# Substitutions in an antibody Fv against TonB

The binder covered a surface formed by a helix, the loop after it, and the last strand and tail of the energy transducer TonB from Prevotella histicola. Structures and outcomes alike came from computation, with nothing measured in the lab.

Target: MPSYRGGYTTFLHDFSTNFQYSNQIDNNIQTNIVVQYVINKKGRLVGARIFNKEDKDLSCFDKAVLEALEKVQNWTPGEYHHKKVNVIIKQTIQIDMH

Starting Fv: VH: EVQLLESGGGLVQPGGSLRLSCAASGITLSDSEKMYWVRQAPGKGLEWIGSISLSEDGETYYADSAKGRFTISRDNSKNTLYLQMNSLRAEDTAVYYCARSDSRTPAGLDLWGQGTLVTVSS VL: DIQMTQSPSSLSASVGDRVTITCQASESVNSLFLAWYQQKPGKAPKLLIYRASNLESGVPSRFSGSGSGTDFTLTISSLQPEDFATYYCQQRELFANSPVTFGGGTKVEIK

Folding the sequences together gives this model.
Amino acid sequence: MPSYRGGYTTFLHDFSTNFQYSNQIDNNIQTNIVVQYVINKKGRLVGARIFNKEDKDLSCFDKAVLEALEKVQNWTPGEYHHKKVNVIIKQTIQIDMH
Amino acid sequence: EVQLLESGGGLVQPGGSLRLSCAASGITLSDSEKMYWVRQAPGKGLEWIGSISLSEDGETYYADSAKGRFTISRDNSKNTLYLQMNSLRAEDTAVYYCARSDSRTPAGLDLWGQGTLVTVSS
Amino acid sequence: DIQMTQSPSSLSASVGDRVTITCQASESVNSLFLAWYQQKPGKAPKLLIYRASNLESGVPSRFSGSGSGTDFTLTISSLQPEDFATYYCQQRELFANSPVTFGGGTKVEIK
């Protein structure tokens, strides 16, 4: 499995510090957002999307989440049989804008 | 017109229990708000004690100083928030405030009650 | 947990002085969740600034907030008699189960 340098807590912190959003447009409050992305064999986060949501349906809040996620790049690639591989990650991020 | 009013403070012995109430008026507590308990020991600064999301999940989160001893709950029919405090210690002596935030002022507490004094003393 | 170190802990100033209060976070914080409060003796705190730089309704324009990352500042451009109070910074992280952390406070006294 890929790992984030500094661990999951550091990943969440880096995501938080890169997150930029105006709540006056969408009136978002608290949300569980399921994201999906790939950590490629070079250790880069690519292809970030909202799980089960098409690009045309993305809210401003969704876009802010994806933009923050794409700025968080301190990954090491996953390995299978001692070779670096592309790995799909699906995770829930619980954001509170209250 | 919009107010939070704490009550239930008083003198209690170490090891005792006390339940504080925070009654809202002029506003109906709803899932668009997050509620907080914040305390202030005499002559000291502000200390966050815990929070409750008013969403259907009703999730609570507590400061380390409160975990295992304090419980936040709500009664929507009474438009009231509660803080149940157990195993009280002298260092729990403080004025206890309830406060709220919403998406306009994220984590910014734009409404505060007047506070209720809890004294833990033999 | 992110600690907020507020300085100075107290200061003496005259009416008309420019007052600067700083708050330093132990880790970088998102400005969206950075707030400042004023508290007078015997009263609840009052929100002054939210989102690090936005002035709360009813707060005089002599108050301003600035900063990002680890360093934040509250400025009173021309101190008035009603501004003698204790001031607190406060932050929370983005996530639902994040602790709220206050600075230690800055007492502003009349010289």

Numbering ran sequentially along each chain, without an antibody numbering scheme. Binder residues are marked heavy or light, and unmarked residues are the target's.

At the start, the light chain lay along the helix, with CDR-L3 also pairing with the strand at Q94 and D96. The heavy chain met D96 and the tail residue H98. This design was the first lead.

## Variant 1

After heavy E33L and light L94V, the binder was predicted to hold the target more tightly than the starting design did. In CDR-L3, valine kept leucine's packing against F15, S16, F19 and I95 and its backbone bond to D96, so a smaller hydrophobe apparently sufficed. A backbone hydrogen bond to S16 appeared, and neighbouring light E93 settled against S16. Heavy 33, in CDR-H1, made no lasting contact either way. Neither substitution could be credited alone, and both were carried forward.

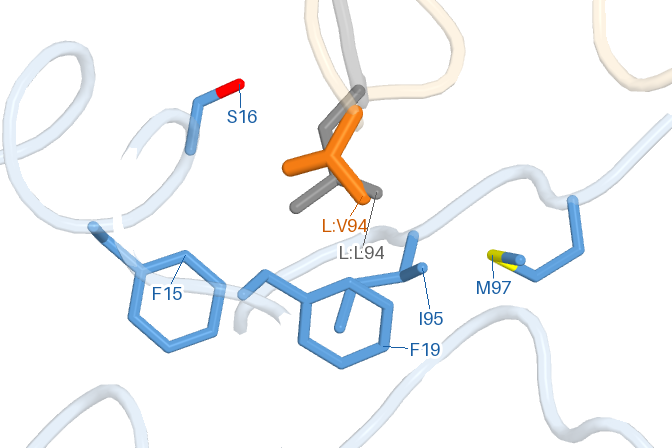
Light L94V beside target F15, S16, F19 and I95, with the old side chain gray, the new one orange and target residues blue. Only one of the repeated predictions is pictured each time, with dashes for its possible hydrogen bonds; only those that persist from model to model count as bonds in the text.

## Variant 2

Introduced into the current lead, heavy S103H with light E27Y, N30H and F95M produced a large predicted loss in binding. The complex could not be modelled reliably. In the lead, light F95 had filled a mostly hydrophobic patch of L12, F15, S16 and I93, which flexible methionine might fill less well. In CDR-L1, light E27 had hydrogen-bonded to H13, and light N30 to the backbone of S16 and F19. Heavy S103 had only grazed the target.

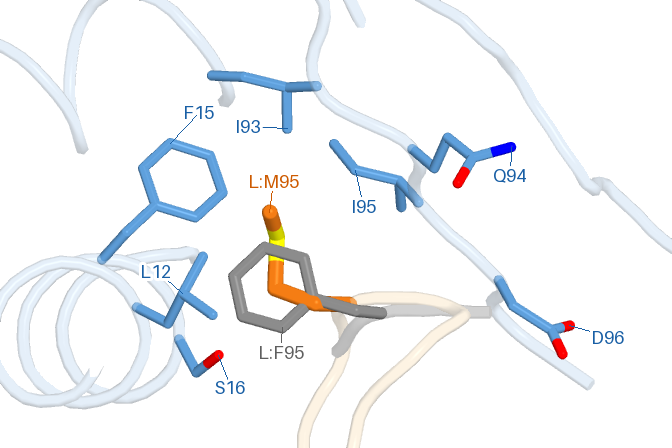
Light F95M near target L12, F15, S16 and I93.

## Variant 3

Were light N30S and V94K adopted, the target was expected to be held far more weakly. No dependable pose emerged. Lysine put a charge where valine had sat among F15, F19 and I95, and serine may have been too short for asparagine's bonds to the target backbone.

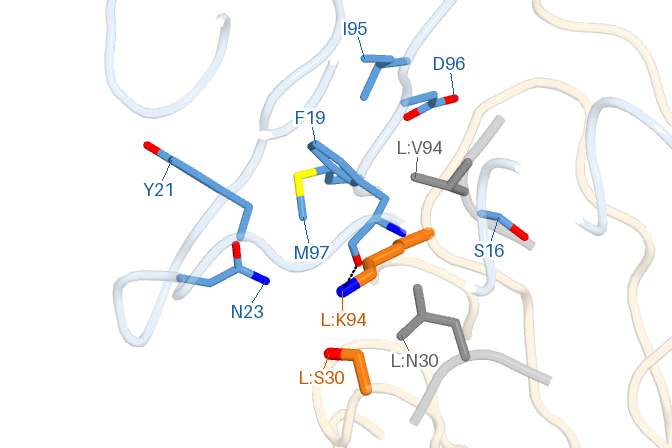
Light V94K and N30S near target S16, F19 and I95.

## Variant 4

Binding-wise, the variant with heavy P106V and light L32M, R92K and V94L was predicted to be severely impaired. Its placement was uncertain. Light R92, in CDR-L3, had formed a salt bridge with D96 and bonded to the backbone of D96 and H98. Lysine kept the charge but lacked arginine's branched set of hydrogen-bond donors. The packing of heavy P106 on M97, light L32 on F19 and light V94 on the hydrophobic patch was also at stake.

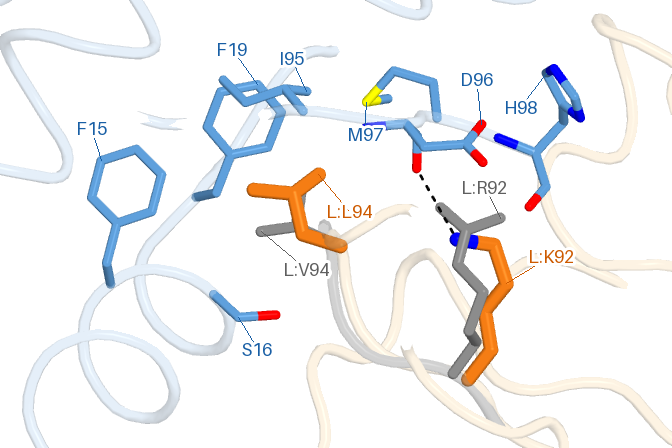
Light V94L and R92K near target F19, I95, D96 and H98.

## Variant 5

After heavy P106L and light R51L, the modelled hold was looser than the current lead's. Leucine still touched M97 from CDR-H3, but adjacent heavy A107 lost its backbone bond to H98, suggesting that proline had helped shape the loop. In CDR-L2, light 51 also lost its contact with Q24.

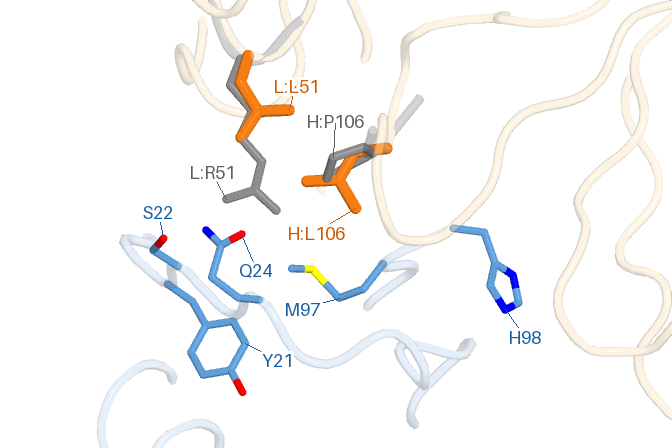
Heavy P106L and light R51L near target Q24, M97 and H98.

## Variant 6

Put into the current lead, heavy P106V and light V94L produced a predicted loss in binding. Heavy 106 still met M97, while leucine kept all of valine's contacts and also reached M97, so the contacts did not explain the decline. Variant 4 had shared both substitutions, which suggested that its steeper fall involved light L32M, R92K or both.

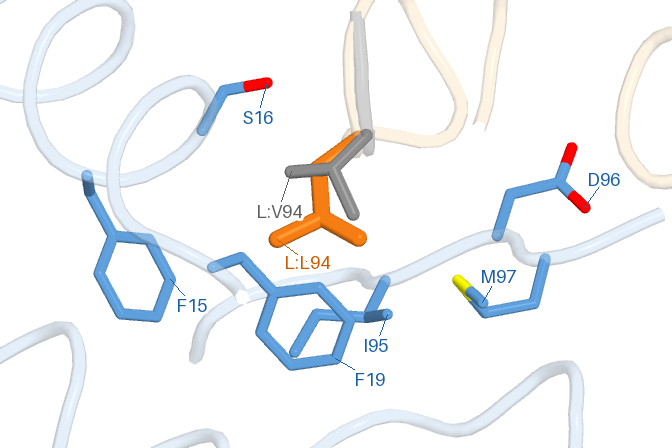
Light V94L among target F15, F19, I95 and M97.

## Variant 7

With light R92V and A96R adopted, a far weaker hold was predicted. The binder found no convincing position. Valine could supply none of light R92's side-chain bonds to D96 and H98. The new arginine may also have crowded the spot where small light A96 had paired backbones with Q94.

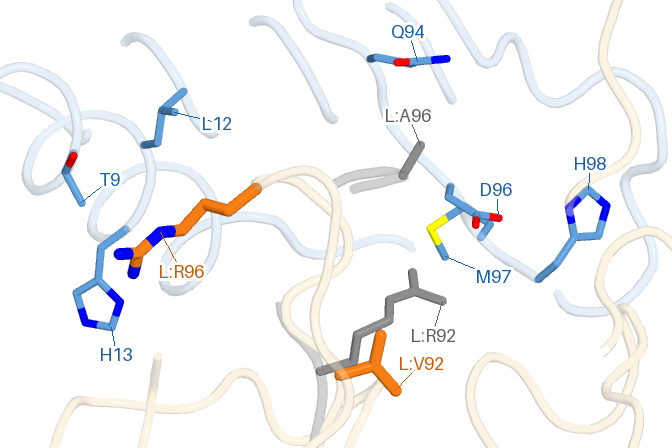
Light A96R and R92V, overlaid on the earlier design's pose, near target Q94, D96 and H98.

## Variant 8

For binding, the heavy R104H and light E27K variant was computed to be about unchanged. Lysine lost glutamate's hydrogen bond to H13 but still lay against it, and heavy 104, in CDR-H3, lost only a glancing contact with Q24. Neither interaction seemed essential. The current lead was retained.

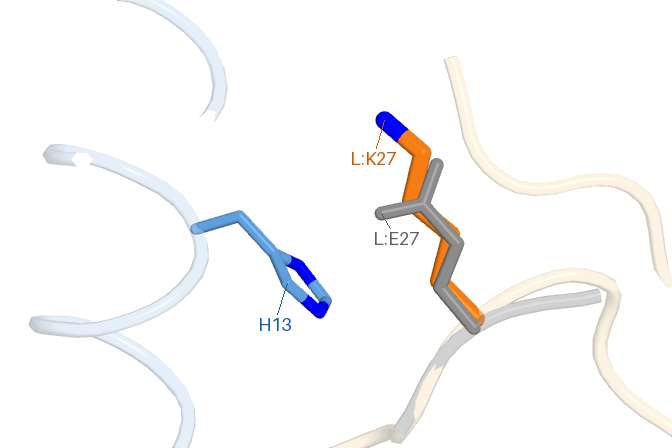
Light E27K beside target H13.

## Variant 9

After heavy S32R and R104M and light L32Y and V94T, the binder was predicted to hold on far more loosely. No trustworthy pose was obtained. Threonine matched valine's shape but brought a hydroxyl into hydrophobic surroundings. Larger side chains also replaced light L32 against F19 and heavy S32, whose backbone had bonded to H98. Heavy R104 had been marginal. The cause remained unresolved.

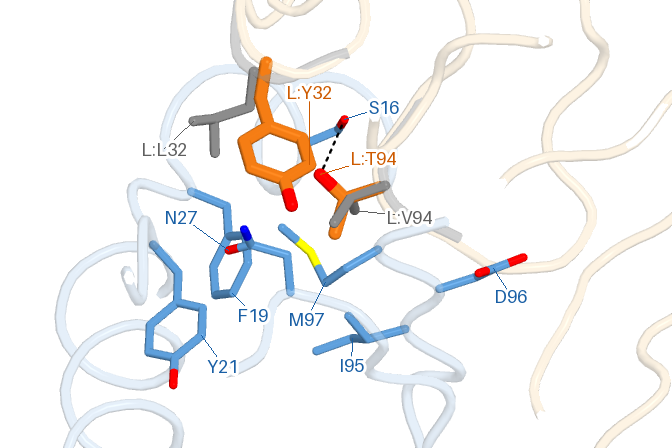
Light V94T and L32Y near target S16, F19 and I95.

## Variant 10

Added to the current lead, light N30E and R92I produced a large computed loss in binding. The pose was again unreliable. Glutamate lacked asparagine's side-chain donor for the backbone around S16 and F19, and isoleucine offered no charge to D96. Either could have removed a polar anchor.

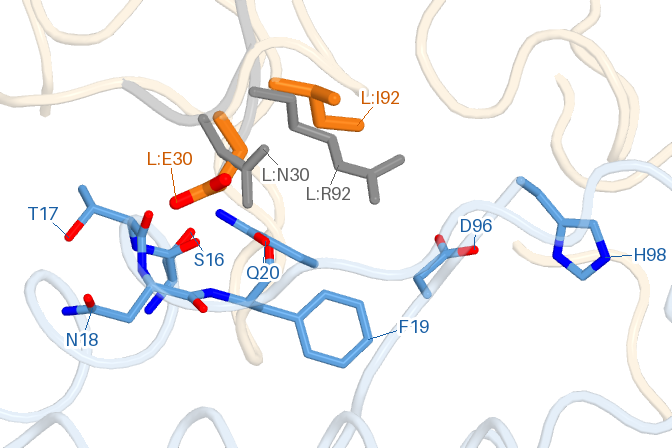
Light R92I and N30E, overlaid on the earlier design's pose, near target S16, F19, D96 and H98.

## Variant 11

Should heavy S53L and A107G be adopted, the model indicated, the target would be held more tightly. In CDR-H2, serine had made no lasting contact, whereas leucine reached T31 and H98, plausibly filling empty space. Glycine preserved CDR-H3's backbone bond to H98, which needed no side chain. The pair, untested separately, entered the current lead.

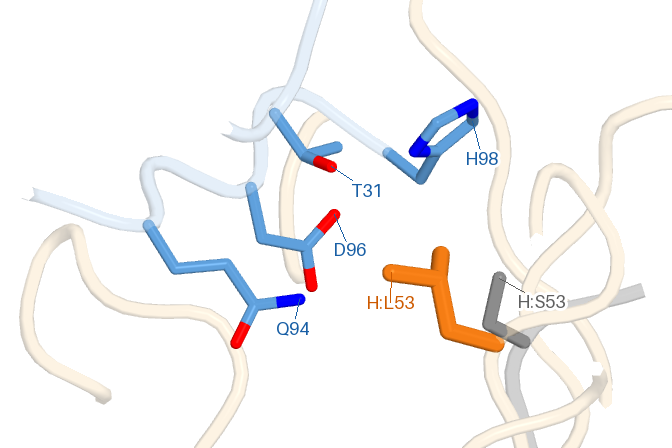
Heavy S53L near target T31 and H98.

## Variant 12

In binding terms, the variant with heavy K34E and S55D and light S28G and R51K was predicted to be badly impaired. It could not be placed with confidence. Heavy K34, in CDR-H1, had formed a salt bridge with D96, so glutamate probably turned attraction into repulsion. Heavy S55 had only brushed T31 and H98, light S28 had bonded to H13 through its backbone, and light R51 had rested on Q24.

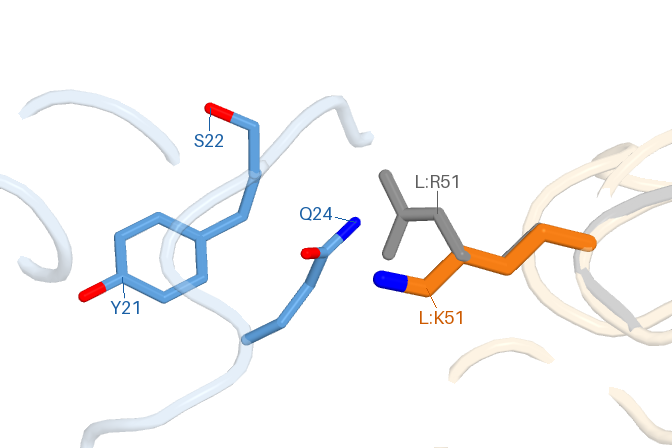
Light R51K, overlaid on the earlier design's pose, near target Y21, S22 and Q24.

## Variant 13

After heavy S32D and D102V and light L34F and E93W, the predicted hold was tighter than the current lead's. In CDR-L3, tryptophan gave up glutamate's hydrogen bond to H13 but spread across T9, L12, H13 and S16, its broad ring apparently suiting the helix face. Heavy D32 kept a hydrogen bond to H98 and added packing and a backbone bond with N28, while heavy K34 gained contact with H98. Heavy 102 stayed peripheral and light 34 out of contact. All four were carried forward, their individual shares unknown.

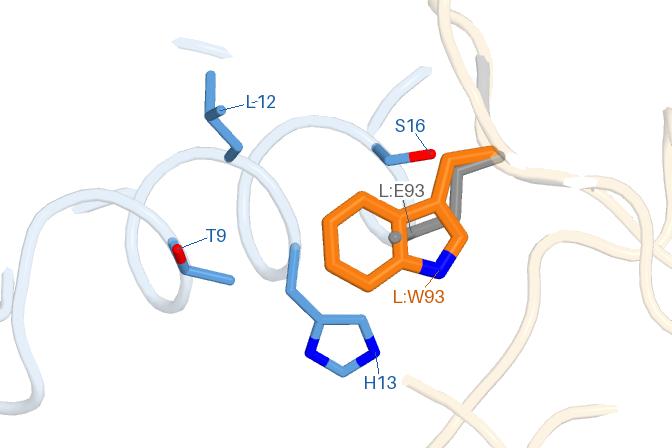
Light E93W against target T9, L12, H13 and S16.

## Variant 14

Introduced into the current lead, heavy K34N and Y36T with light R92K and F95Y produced a large predicted loss in binding. Both salt bridges to D96 disappeared: heavy N34 made only hydrogen bonds, to Q30 and D96, and light K92 scarcely reached the target. Light Y95 bonded to H13 but left F15, S16 and I93, perhaps because its hydroxyl disfavored burial. Heavy 36 lost a faint contact with H98. The bonds from heavy D32 to H98 and heavy E59 to Q94 also went, and light S28 switched from H13 to T17.

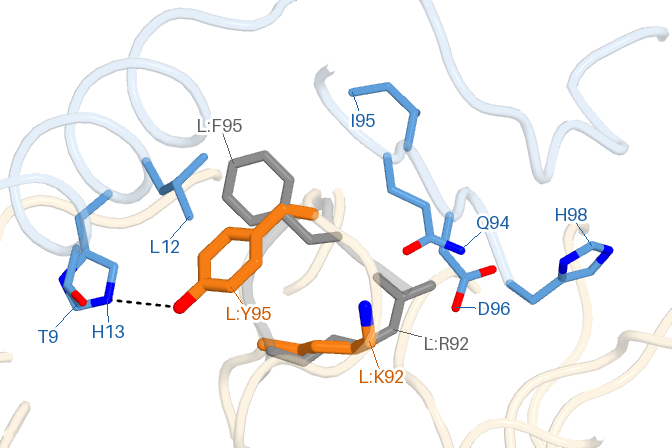
Light F95Y and R92K near target L12, H13, D96 and H98.

## Variant 15

Were heavy S55Y and R104K and light E27P and R92Y adopted, the target was expected to be held far more weakly. No credible pose resulted. Tyrosine could not replace light R92's salt bridge, consistent with the earlier losses involving that position. However, heavy S55's hydrogen bond to Q30 and light E27's contact with H13 were also at risk. Heavy R104 had made no stable contact.

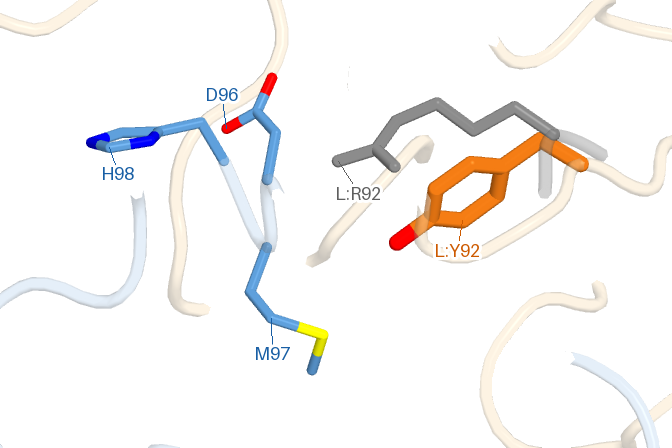
Light R92Y near target D96, M97 and H98.

## Variant 16

Binding-wise, the variant with heavy D32S, S101G and V102T and light W93L was computed to be greatly impaired. Leucine kept H13 and S16 but fell short of T9 and L12. Heavy 32 lost its bonds to N28 and H98, and glycine removed the CDR-H3 hydroxyl that had bonded to the H98 backbone. Heavy 102 remained marginal. New contacts from heavy Y36 to H98 and heavy S103 to M97 evidently did not compensate.

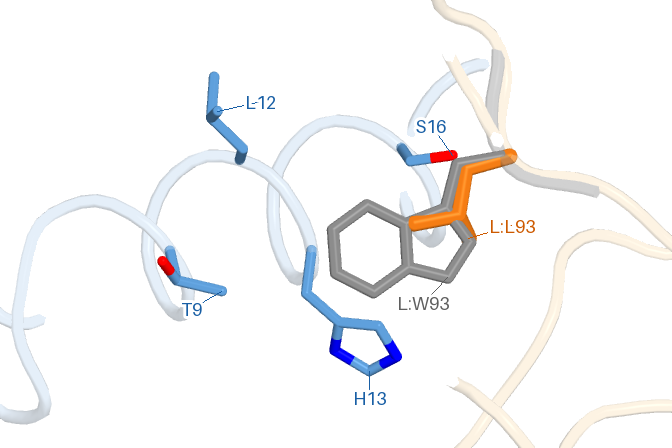
Light W93L beside target T9, L12, H13 and S16.

## Variant 17

After heavy L53M and S103N, the binder was predicted to hold on about as tightly as the current lead. Methionine stayed against H98 while trading Q30 for D96, and asparagine kept serine's hydrogen bond to the N27 backbone. Both positions seemed to accept similar chemistry. The lead stayed as it was.

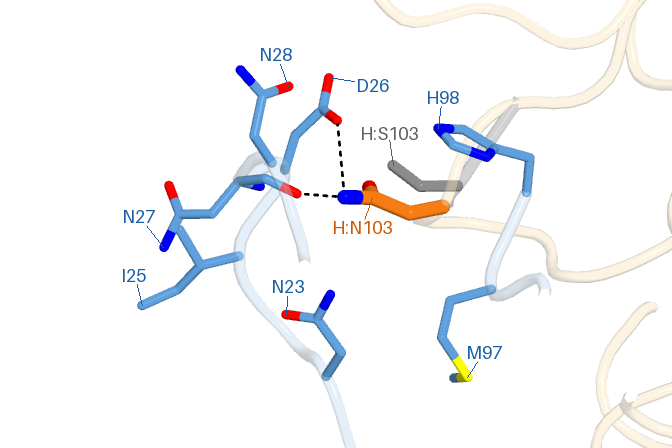
Heavy S103N near target D26, N27 and N28.

## Variant 18

Made in the current lead, heavy T28S, D32G and S101G with light W93S produced a large predicted loss in binding. Light S93 merely skimmed S16, leaving tryptophan's patch uncovered. The glycines lost the bonds to N28 and H98, and heavy G107's backbone bond to H98 also went. Heavy 28, in CDR-H1, stayed out of contact. As in variant 16, heavy Y36 and S103 gained contacts, but shrinking the same three interface side chains appeared to cost more.

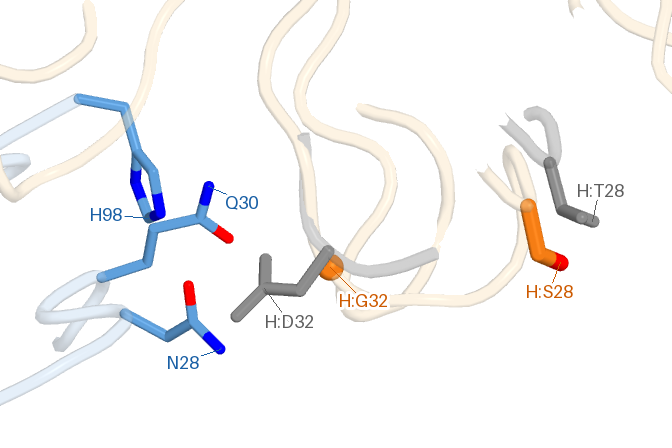
Heavy D32G and T28S, shown with target N28, Q30 and H98.

## The resulting design

Variant 13 was the best overall, with a confidently modelled interface and far better predicted binding than the start. It carried heavy S32D, E33L, S53L, D102V and A107G, and light L34F, E93W and L94V.

Final Fv: VH: EVQLLESGGGLVQPGGSLRLSCAASGITLSDDLKMYWVRQAPGKGLEWIGSILLSEDGETYYADSAKGRFTISRDNSKNTLYLQMNSLRAEDTAVYYCARSVSRTPGGLDLWGQGTLVTVSS VL: DIQMTQSPSSLSASVGDRVTITCQASESVNSLFFAWYQQKPGKAPKLLIYRASNLESGVPSRFSGSGSGTDFTLTISSLQPEDFATYYCQQRWVFANSPVTFGGGTKVEIK

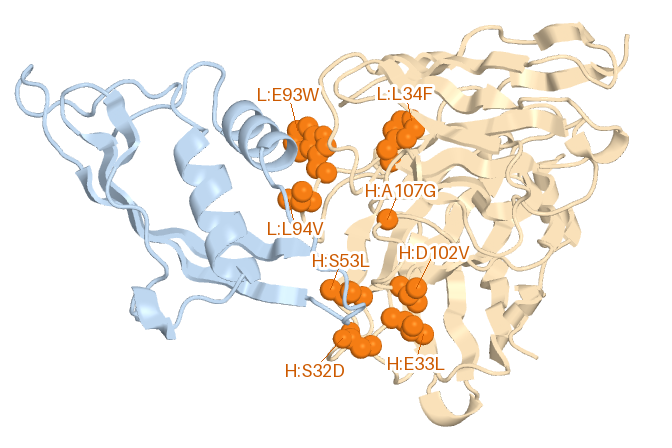
The whole final complex, with the target pale blue, the binder pale orange and side chains that differ from the start as orange spheres.

## What the predictions favored

Because substitutions always came in groups, these preferences were inferences.

Along the helix and adjoining strand, the predictions favored hydrophobic cover from CDR-L3: a broad aromatic at light 93 over T9, L12 and H13, compact valine at light 94 against F15, F19 and I95, and phenylalanine at light 95 against L12, F15 and I93. Light N30 supplied hydrogen bonds to the backbone at the helix's end, and small light A96 paired with Q94.

At D96, they favored two positive partners, heavy K34 and light R92. Every variant replacing that arginine, even with lysine, had far weaker predicted binding. Around M97 and H98, they favored aspartate at heavy 32, serine at heavy 101, proline at heavy 106 and leucine or methionine at heavy 53. Light 27 and heavy 103 and 104 allowed some latitude.

The predictions argued against removing or reversing the charges facing D96, putting polar groups at light 94 or 95, replacing light N30, and shrinking light W93 together with the side chains that held H98.